The target is the nucleotide exchange factor GrpE from Mycoplasmopsis, possibly a single domain of it.

Target sequence: MGFNIVSKQFENLLEENGVQLIRPELNTEFNPEFQEAIDFKEDSESHNKVLKVVRLGFSLNGRVVVPASVILSKKISN

Starting nanobody, numbered sequentially along the chain: DVQLVESGGGLVQPGGSLRLSCAASESFASRHSVAWYRQGPGEQRELVAVIFLLGGLDYADSVKGRFTISRDNAKNMVYLLMSNLRPEDTAVYYCNRFGGSPWGQGTQVTVSS

Predicted starting complex, target first:
């Protein structure tokens, strides 16, 4: 509860100054405009989906400055 | 906004080898996951190999065991070593940030007897 409240206040301050956080949703399609894929892990169900967000990104005034760092799924057939 | 220049293509006989090079602006190879793509005559561009930022390697099934992607961060270079080449490997080969655009001019590889 307390950490979530402080984090939200910080995020609001960033937005007021033109900074938007890039927080990809898990299990969604990789989007290279906002994300950098830094590794992959084998997955039985999905391919090229966001498995983990290693680092949030941010944009400034509508321009991506740091993409989010993500790990992608790679489906393996056995 | 990063310039990538492909080179090393050429005419080679079946069973031969080539090494393609991807020269990038300083620090690009150490800051991004990099991929090789290819586009054959009348075909859509397809992913061939990826070297991920943390070192993971992934290959298209059609080239697995024959092609090797590698990175030299000191020289800011990414390579694609192609061995045991076949006529179906004939294509224009492109390097880029994995998932990125725009595309460079590419380098032509032609495998013909």
């Amino acid at each position: 509860m307390g950490f979530n409240i402080v984090s939200k206040q910080f995020e609001n301050l960033l937005e007021e100054n033109g900074v938007q956080l890039i927080r990809p949703e898990l299990n969604t399609e990789f989007n290279p405009e906002f994300q950098e894929a830094i590794d992959f892990k084998e997955d039985s169900e999905s391919h090229n989906k966001v498995l983990k967000v290693v680092r949030l990104g941010f944009s400034l005034n509508g321009r991506v400055v740091v993409p989010a760092s993500v790990i992608l799924s790679k489906k393996i057939s056995n | 906004d990063v310039q990538l220049v492909e080179s090393g293509g050429g005419l080679v006989q079946p069973g031969g080898s080539l090494r393609l090079s991807c020269a990038a602006s300083e620090s690009f190879a150490s800051r991004h996951s990099v991929a090789w793509y290819r586009q054959g005559p009348g075909e859509q561009r397809e992913l061939v190999a990826v070297i991920f930022l943390l070192g993971g390697l992934d290959y298209a099934d059609s080239v697995k065991g024959r092609f090797t992607i590698s990175r030299d961060n000191a020289k800011n270079m990414v390579y694609l070593l192609m061995s045991n080449l076949r006529p179906e490997d004939t294509a224009v080969y492109y390097c880029n940030r994995f998932g990125g655009s725009p595309w460079g001019q590419g380098t032509q590889v032609t495998v013909s007897s």

All structures and binding effects here are model predictions, and experiments might show something different.

Q: The nanobody's Leu54, in CDR2, lies against target Ile38 and Asp39 and forms a backbone-to-backbone hydrogen bond with Ile38. What does p.Leu54Gly do?

A: It brings a large predicted loss, and the model cannot place the variant with confidence. Glycine can still form backbone hydrogen bonds, so the likely cost is the missing side-chain packing, perhaps along with a floppier loop. The starting design remains the running best.

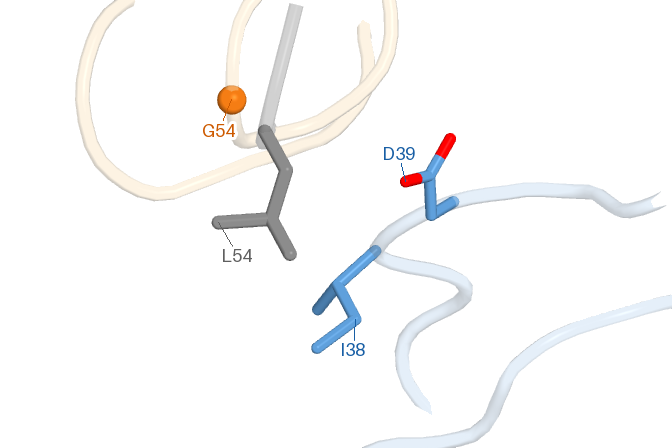
Close-up of p.Leu54Gly laid onto the earlier design's pose, with the old side chain gray, the new one orange and target residues Ile38 and Asp39 blue. Only one of the repeated predictions is pictured each time, with dashes for its possible hydrogen bonds; some don't hold up in repeat predictions, and the text doesn't count them.

Q: Gly99, in the binder's CDR3, only grazes target Phe30 and Pro32. How does p.Gly99Leu fare?

A: The predicted effect is strongly negative, and no reliable binding mode emerges. Leucine might seem a good partner for those nonpolar residues, but there may be no room for it, or the loop may need a backbone shape that glycine adopts more easily.

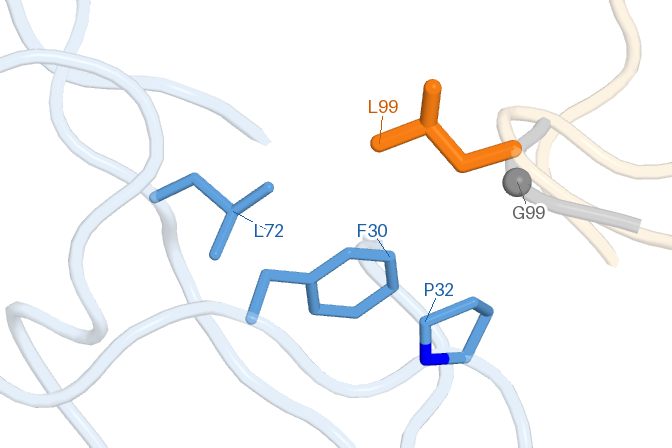
The p.Gly99Leu edit beside target Phe30, Pro32 and Leu72.

Q: Binder Leu54 rests on target Ile38 and the acidic Asp39. What happens with p.Leu54Lys?

A: This is computed to be highly unfavorable, leaving the docking uncertain. A lysine could in principle pair with Asp39, but a flexible, charged side chain is probably a poor substitute for leucine's compact, nonpolar surface against Ile38.

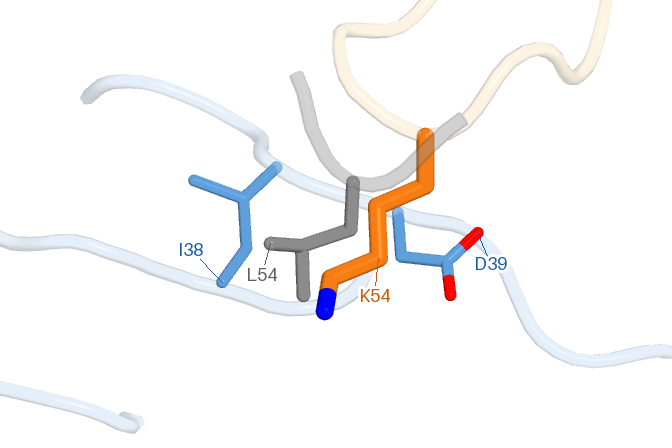
The p.Leu54Lys edit with target Ile38 and Asp39.

Q: In CDR1, binder Ser33 makes a backbone hydrogen bond to target Glu36 and also bonds to the backbone of Ala37. What follows from p.Ser33Lys?

A: A large predicted loss follows, with no dependable model of the complex. Serine sits close against this target strand, and lysine is probably too long for the space, whatever attraction Glu36 offers.

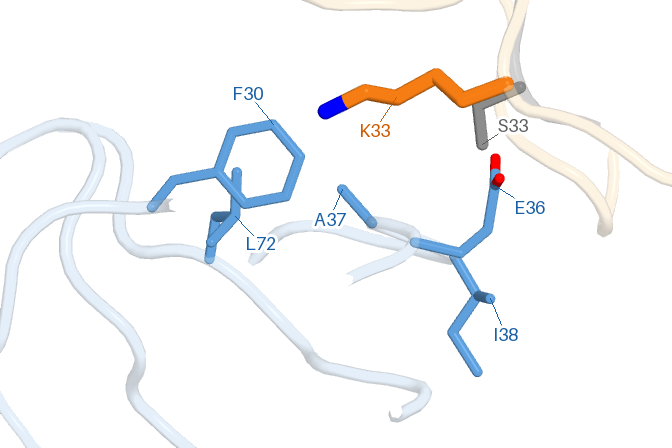
The p.Ser33Lys variant laid onto the earlier pose, with target Phe30, Glu36, Ala37, Ile38 and Leu72.

Q: Binder Arg97, in CDR3, forms a salt bridge with target Glu36 and a hydrogen bond to the backbone of Pro32. Ser33 bonds to Glu36 and Ala37, and Gly99 skims Phe30 and Pro32. What about p.Ser33Lys/p.Arg97Lys/p.Gly99Ala?

A: The combination is predicted to be severely deleterious, and its placement is unresolved. Lysine at 33 does comparable damage alone, so we learn little about the other two edits.

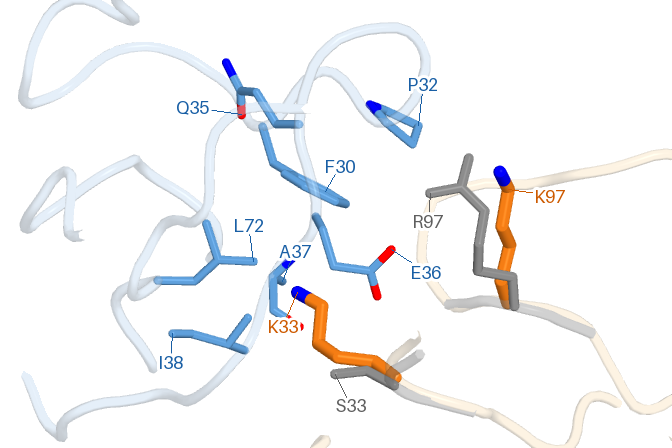
The p.Ser33Lys/p.Arg97Lys edits laid onto the earlier pose, near target Phe30, Pro32, Glu36 and Ala37.

Q: The ring of binder Phe98, in CDR3, sits against target Phe30 and Ala37. What is the effect of p.Phe98Asn?

A: It is computed to be very unfavorable, and the model settles on no trustworthy arrangement. Small, polar asparagine presumably cannot cover this hydrophobic patch as an aromatic ring does.

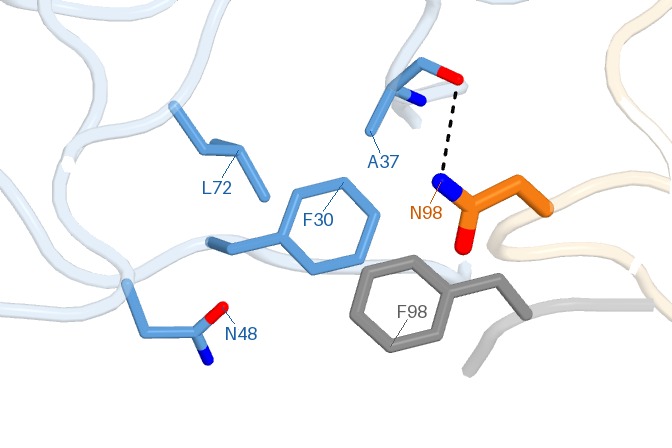
The p.Phe98Asn edit with target Phe30, Ala37, Asn48 and Leu72.

Q: Gly56, in the binder's CDR2, makes only glancing contact with target Asp39 and Phe40. How does p.Gly56Ser compare?

A: It gives a predicted gain. Ser56 forms a hydrogen bond to Asp39 and nestles against Phe40. A hydroxyl is a natural donor to a carboxylate, and serine seems small enough to supply one without crowding. This variant becomes the running best.

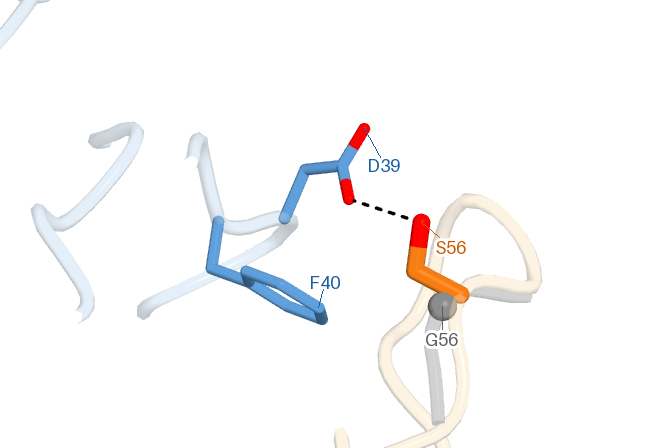
The p.Gly56Ser edit next to target Asp39 and Phe40.

Q: With Ser56 in place, binder Phe98 still covers target Phe30 and Ala37. What does p.Phe98Tyr do?

A: It is predicted to be neutral. Tyrosine keeps that packing and adds a hydrogen bond to target Asn48. The ring appears to matter most, and the new bond may only repay the cost of taking the hydroxyl out of water. The edit is not carried forward from this variant.

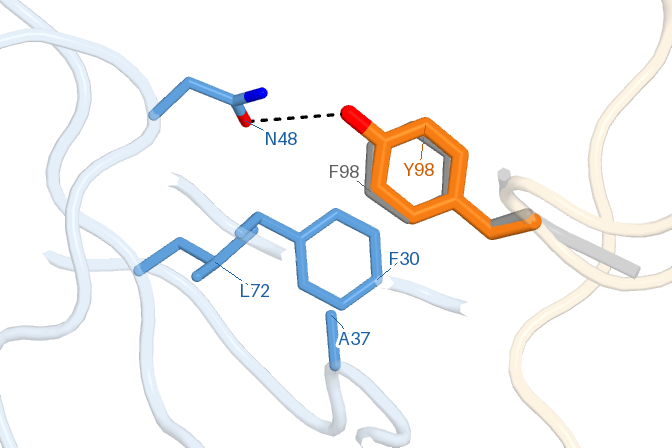
The p.Phe98Tyr edit among target Phe30, Ala37, Asn48 and Leu72.

Q: In the running best, CDR2 Leu53 lies against target Ile38 and shares a backbone hydrogen bond with it. Phe98 meets Phe30 and Ala37, while CDR3 Ser101 has no lasting contact with the target. What comes of p.Leu53Ile/p.Phe98Tyr/p.Ser101Thr?

A: The predicted effect is positive. Ile53 touches Glu36 as well as Ile38, though without its backbone bond. Tyr98 keeps the ring's packing and bonds to Asn48, and Thr101 makes no steady contact. Since tyrosine alone changes little, the packing of Ile53 is a plausible contributor, but no variant isolates it. All three edits enter the running best.

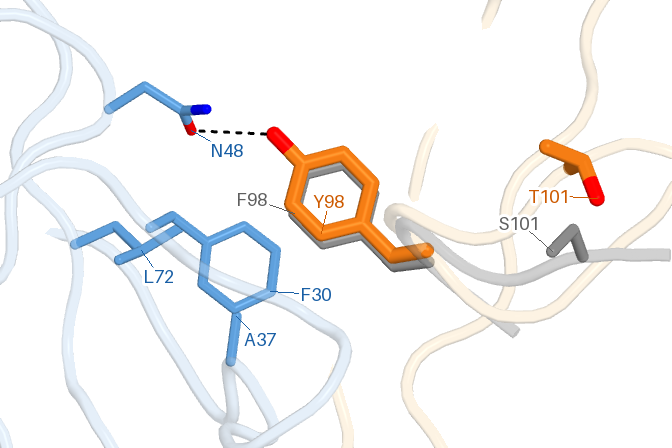
The p.Phe98Tyr/p.Ser101Thr edits, with target Phe30, Ala37, Asn48 and Leu72.

Q: Binder Arg97 now bonds to the backbones of target Pro32 and Gln35 while forming its salt bridge with Glu36. What happens with p.Arg97Lys alone?

A: The result is a predicted loss. Lys97 merely brushes Glu36, and the salt bridge and backbone bonds are gone. Positive charge seems insufficient here: arginine's broad guanidinium group can donate hydrogen bonds in several directions with a reach that lysine lacks.

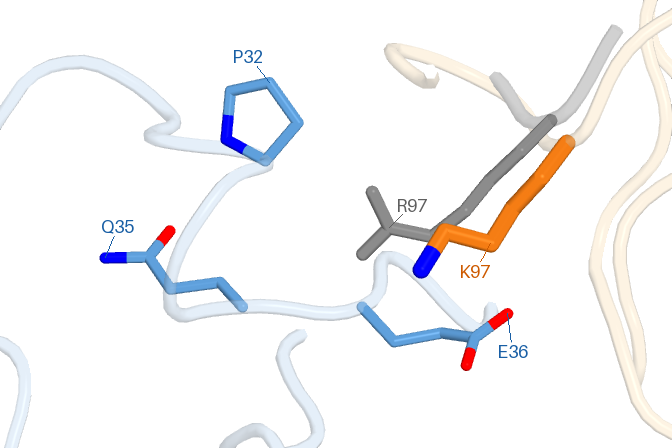
The p.Arg97Lys edit facing target Pro32, Gln35 and Glu36.

Q: Another binder arginine, Arg31 in CDR1, has only faint contact with target Glu36. How does p.Arg31His turn out?

A: It is predicted to be essentially neutral. His31 has no persistent contact with the target, suggesting that this position contributes little. The running best keeps Arg31.

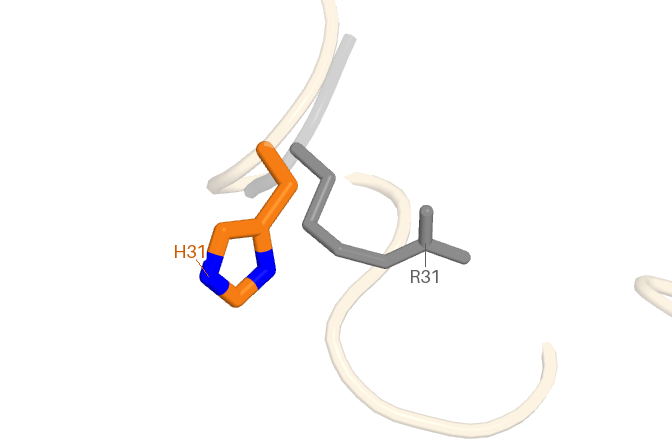
The p.Arg31His edit, with no target residue close enough to be drawn.

Q: Binder Ser33 still holds its hydrogen bonds to target Glu36 and Ala37. What does p.Ser33Pro do?

A: The predicted effect is sharply negative, and the complex cannot be modelled with confidence. Proline has neither a backbone NH nor a hydroxyl, and it constrains the loop. Taken with lysine, this suggests that the position needs both small size and serine's hydrogen bonding.

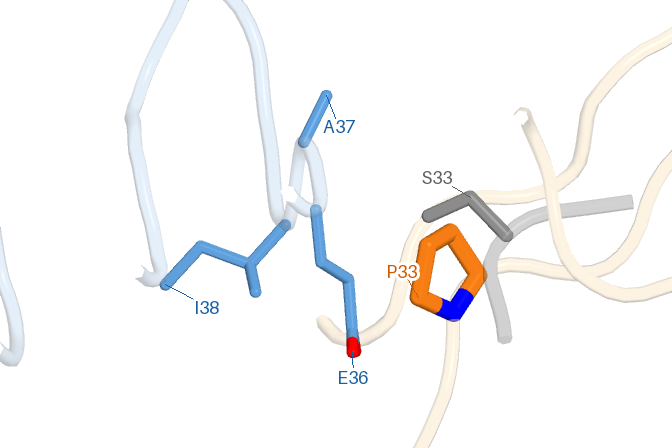
The p.Ser33Pro edit beside target Glu36, Ala37 and Ile38.

Q: Asp58, in the binder's CDR2, touches target Phe40 and Lys74 and forms a salt bridge with the latter. Ser33 bonds to Glu36 and Ala37, and Tyr98 covers Phe30 and Ala37 while bonding to Asn48. How does p.Ser33Phe/p.Asp58Trp/p.Tyr98Val fare?

A: It incurs a large predicted loss, with no convincing docked structure. Bulk at 33 and removal of the ring at 98 both resemble earlier costly edits, but the blame cannot be divided, and tryptophan at 58 cannot be judged separately.

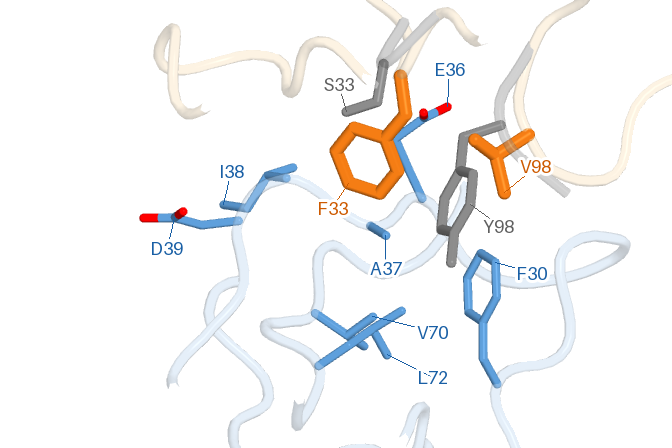
The p.Ser33Phe/p.Tyr98Val edits laid onto the earlier pose, near target Phe30, Glu36, Ala37 and Leu72.

Q: Binder Leu54 retains its backbone bond to target Ile38 and its packing against Ile38 and Asp39. What about p.Leu54Asn?

A: This is predicted to be strongly deleterious, and the binding mode is left in doubt. Asparagine is close to leucine in shape but polar, which suggests that hydrophobic character matters here.

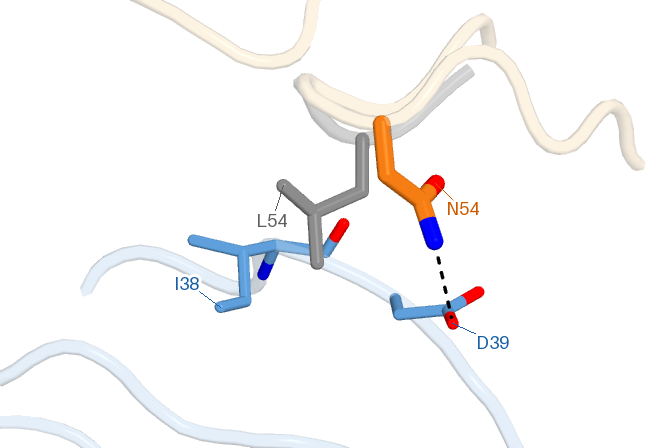
The p.Leu54Asn edit with target Ile38 and Asp39.

Q: Binder Asp58 pairs with target Lys74 beside Phe40, Arg97 engages Pro32, Gln35 and Glu36, and Tyr98 meets Phe30, Ala37 and Asn48. What follows from p.Asp58Gln/p.Arg97Val/p.Tyr98Ile?

A: The set is computed to be highly unfavorable, and no credible placement is found. It removes the charges behind both residues' salt bridges along with an aromatic ring, so no single edit can be held responsible.

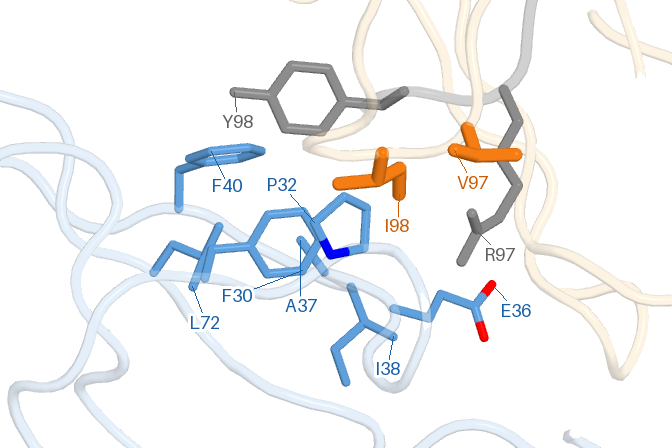
The p.Arg97Val/p.Tyr98Ile edits near target Phe30, Pro32, Glu36 and Ala37.

Q: Binder Arg97 links the charge of target Glu36 with the backbones of Pro32 and Gln35. What is the effect of p.Arg97Gln?

A: The predicted effect is negative. Gln97 manages a hydrogen bond to Glu36 but loses the salt bridge and backbone bonds, and binder His32 no longer packs against Glu36. Lysine offers charge and glutamine offers hydrogen bonding, yet the site appears to want arginine's combination of charge, reach and donors.

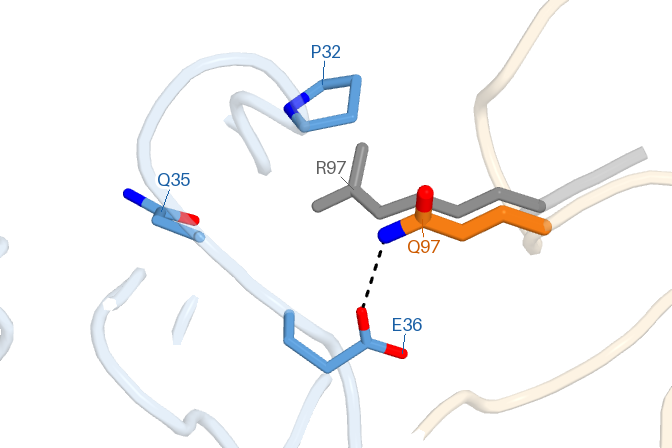
The p.Arg97Gln edit with target Pro32, Gln35 and Glu36.

Q: Binder Asp58 lies against target Phe40 and Lys74, with a salt bridge to Lys74. What does p.Asp58Tyr do?

A: It is predicted to be beneficial, even though the salt bridge disappears. Tyr58 rests against Phe40 and Lys74, and a ring suits both an aromatic neighbor and lysine's long hydrocarbon stem. Elsewhere, binder framework residue Asp61 gains a hydrogen bond to target Ser77, Tyr98 gains one to Lys74, and binder Lys64 no longer sits near the like charge of Lys74. Together these changes probably outweigh the lost ion pair. This variant is the new running best.

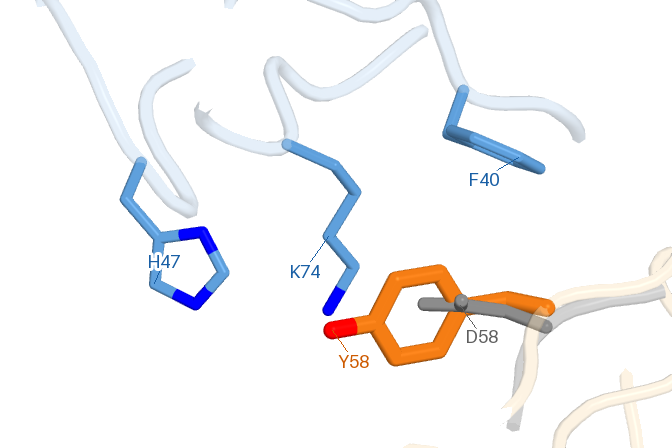
The p.Asp58Tyr edit among target Phe40, His47 and Lys74.

Q: In this background, binder Leu54 has the same backbone bond to target Ile38 and the same packing against Ile38 and Asp39. How does p.Leu54Gly fare here?

A: It brings a predicted loss, though a milder one than in the starting design. Gly54 keeps the backbone bond while the packing vanishes, which points to the side chain as the missing piece. The edits accumulated elsewhere may now help hold the binder in place. Leu54 stays.

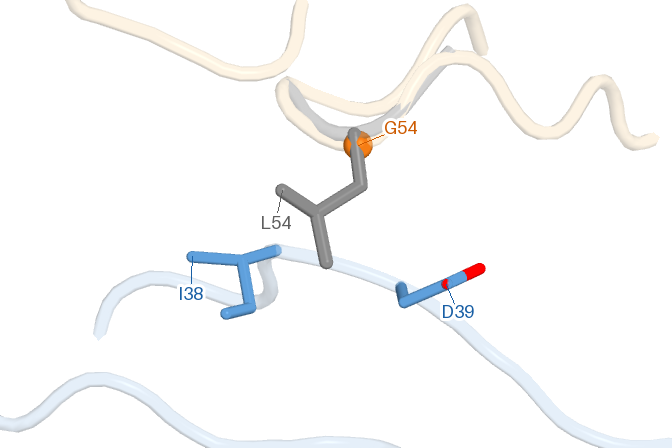
The p.Leu54Gly edit beside target Ile38 and Asp39.

Q: Phe52, in the binder's CDR2, spans target Ala37, Ile38, Asp39 and Phe40. What happens with p.Phe52Val?

A: A large predicted loss results, although Val52 touches the same residues. Binder Val50 gains contact with Phe40, Tyr58 with His47, and Leu57 makes a backbone hydrogen bond to Lys74. Meanwhile Asp61 loses its bond to Ser77, and Tyr98 loses both its packing against Ala37 and its bond to Lys74. These contacts alone do not explain so large a drop, but valine may underfill the space and let the interface shift. Phe52 is retained.

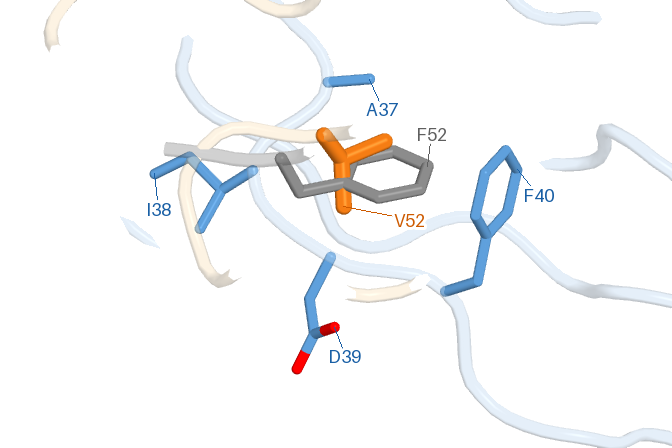
The p.Phe52Val edit with target Ala37, Ile38, Asp39 and Phe40.

The best design overall carries p.Leu53Ile/p.Gly56Ser/p.Asp58Tyr/p.Phe98Tyr/p.Ser101Thr. It shows a large predicted gain over the start, and its modelled interface is moderately confident.

Final sequence: DVQLVESGGGLVQPGGSLRLSCAASESFASRHSVAWYRQGPGEQRELVAVIFILGSLYYADSVKGRFTISRDNAKNMVYLLMSNLRPEDTAVYYCNRYGGTPWGQGTQVTVSS

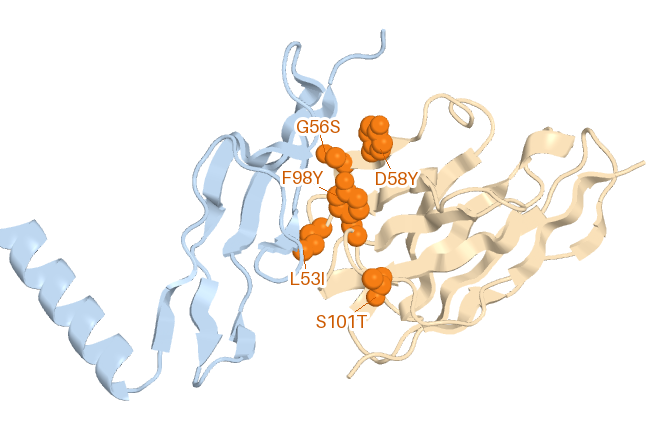
The whole final complex, with the target pale blue, the binder pale orange and side chains that differ from the start as orange spheres.

The predictions favor a binder that follows the target from Gln35 to Phe40. Target Glu36 is the polar hub, bonding with binder His32, Ser33 and Arg97. Position 33 does best with small, hydrogen-bonding serine, and 97 with arginine, which also reaches the backbones of Pro32 and Gln35.

Around that hub, the favored side chains are largely hydrophobic: phenylalanine at 52 across target Ala37 to Phe40, isoleucine at 53 and leucine at 54 against Ile38, and an aromatic ring at 98 over Phe30 and Ala37. Serine at 56 supplies a hydroxyl for target Asp39, and tyrosine at 58 suits Phe40 and Lys74 better than aspartate does. Binder positions 31 and 101 show no sign of carrying the interface.

The predictions argue against bulk or proline at 33, leucine at 99, glycine or polar residues at 54, shrinking the rings at 52 and 98, and replacing Arg97. They also give no support to placing a lysine simply because an acidic target residue lies nearby.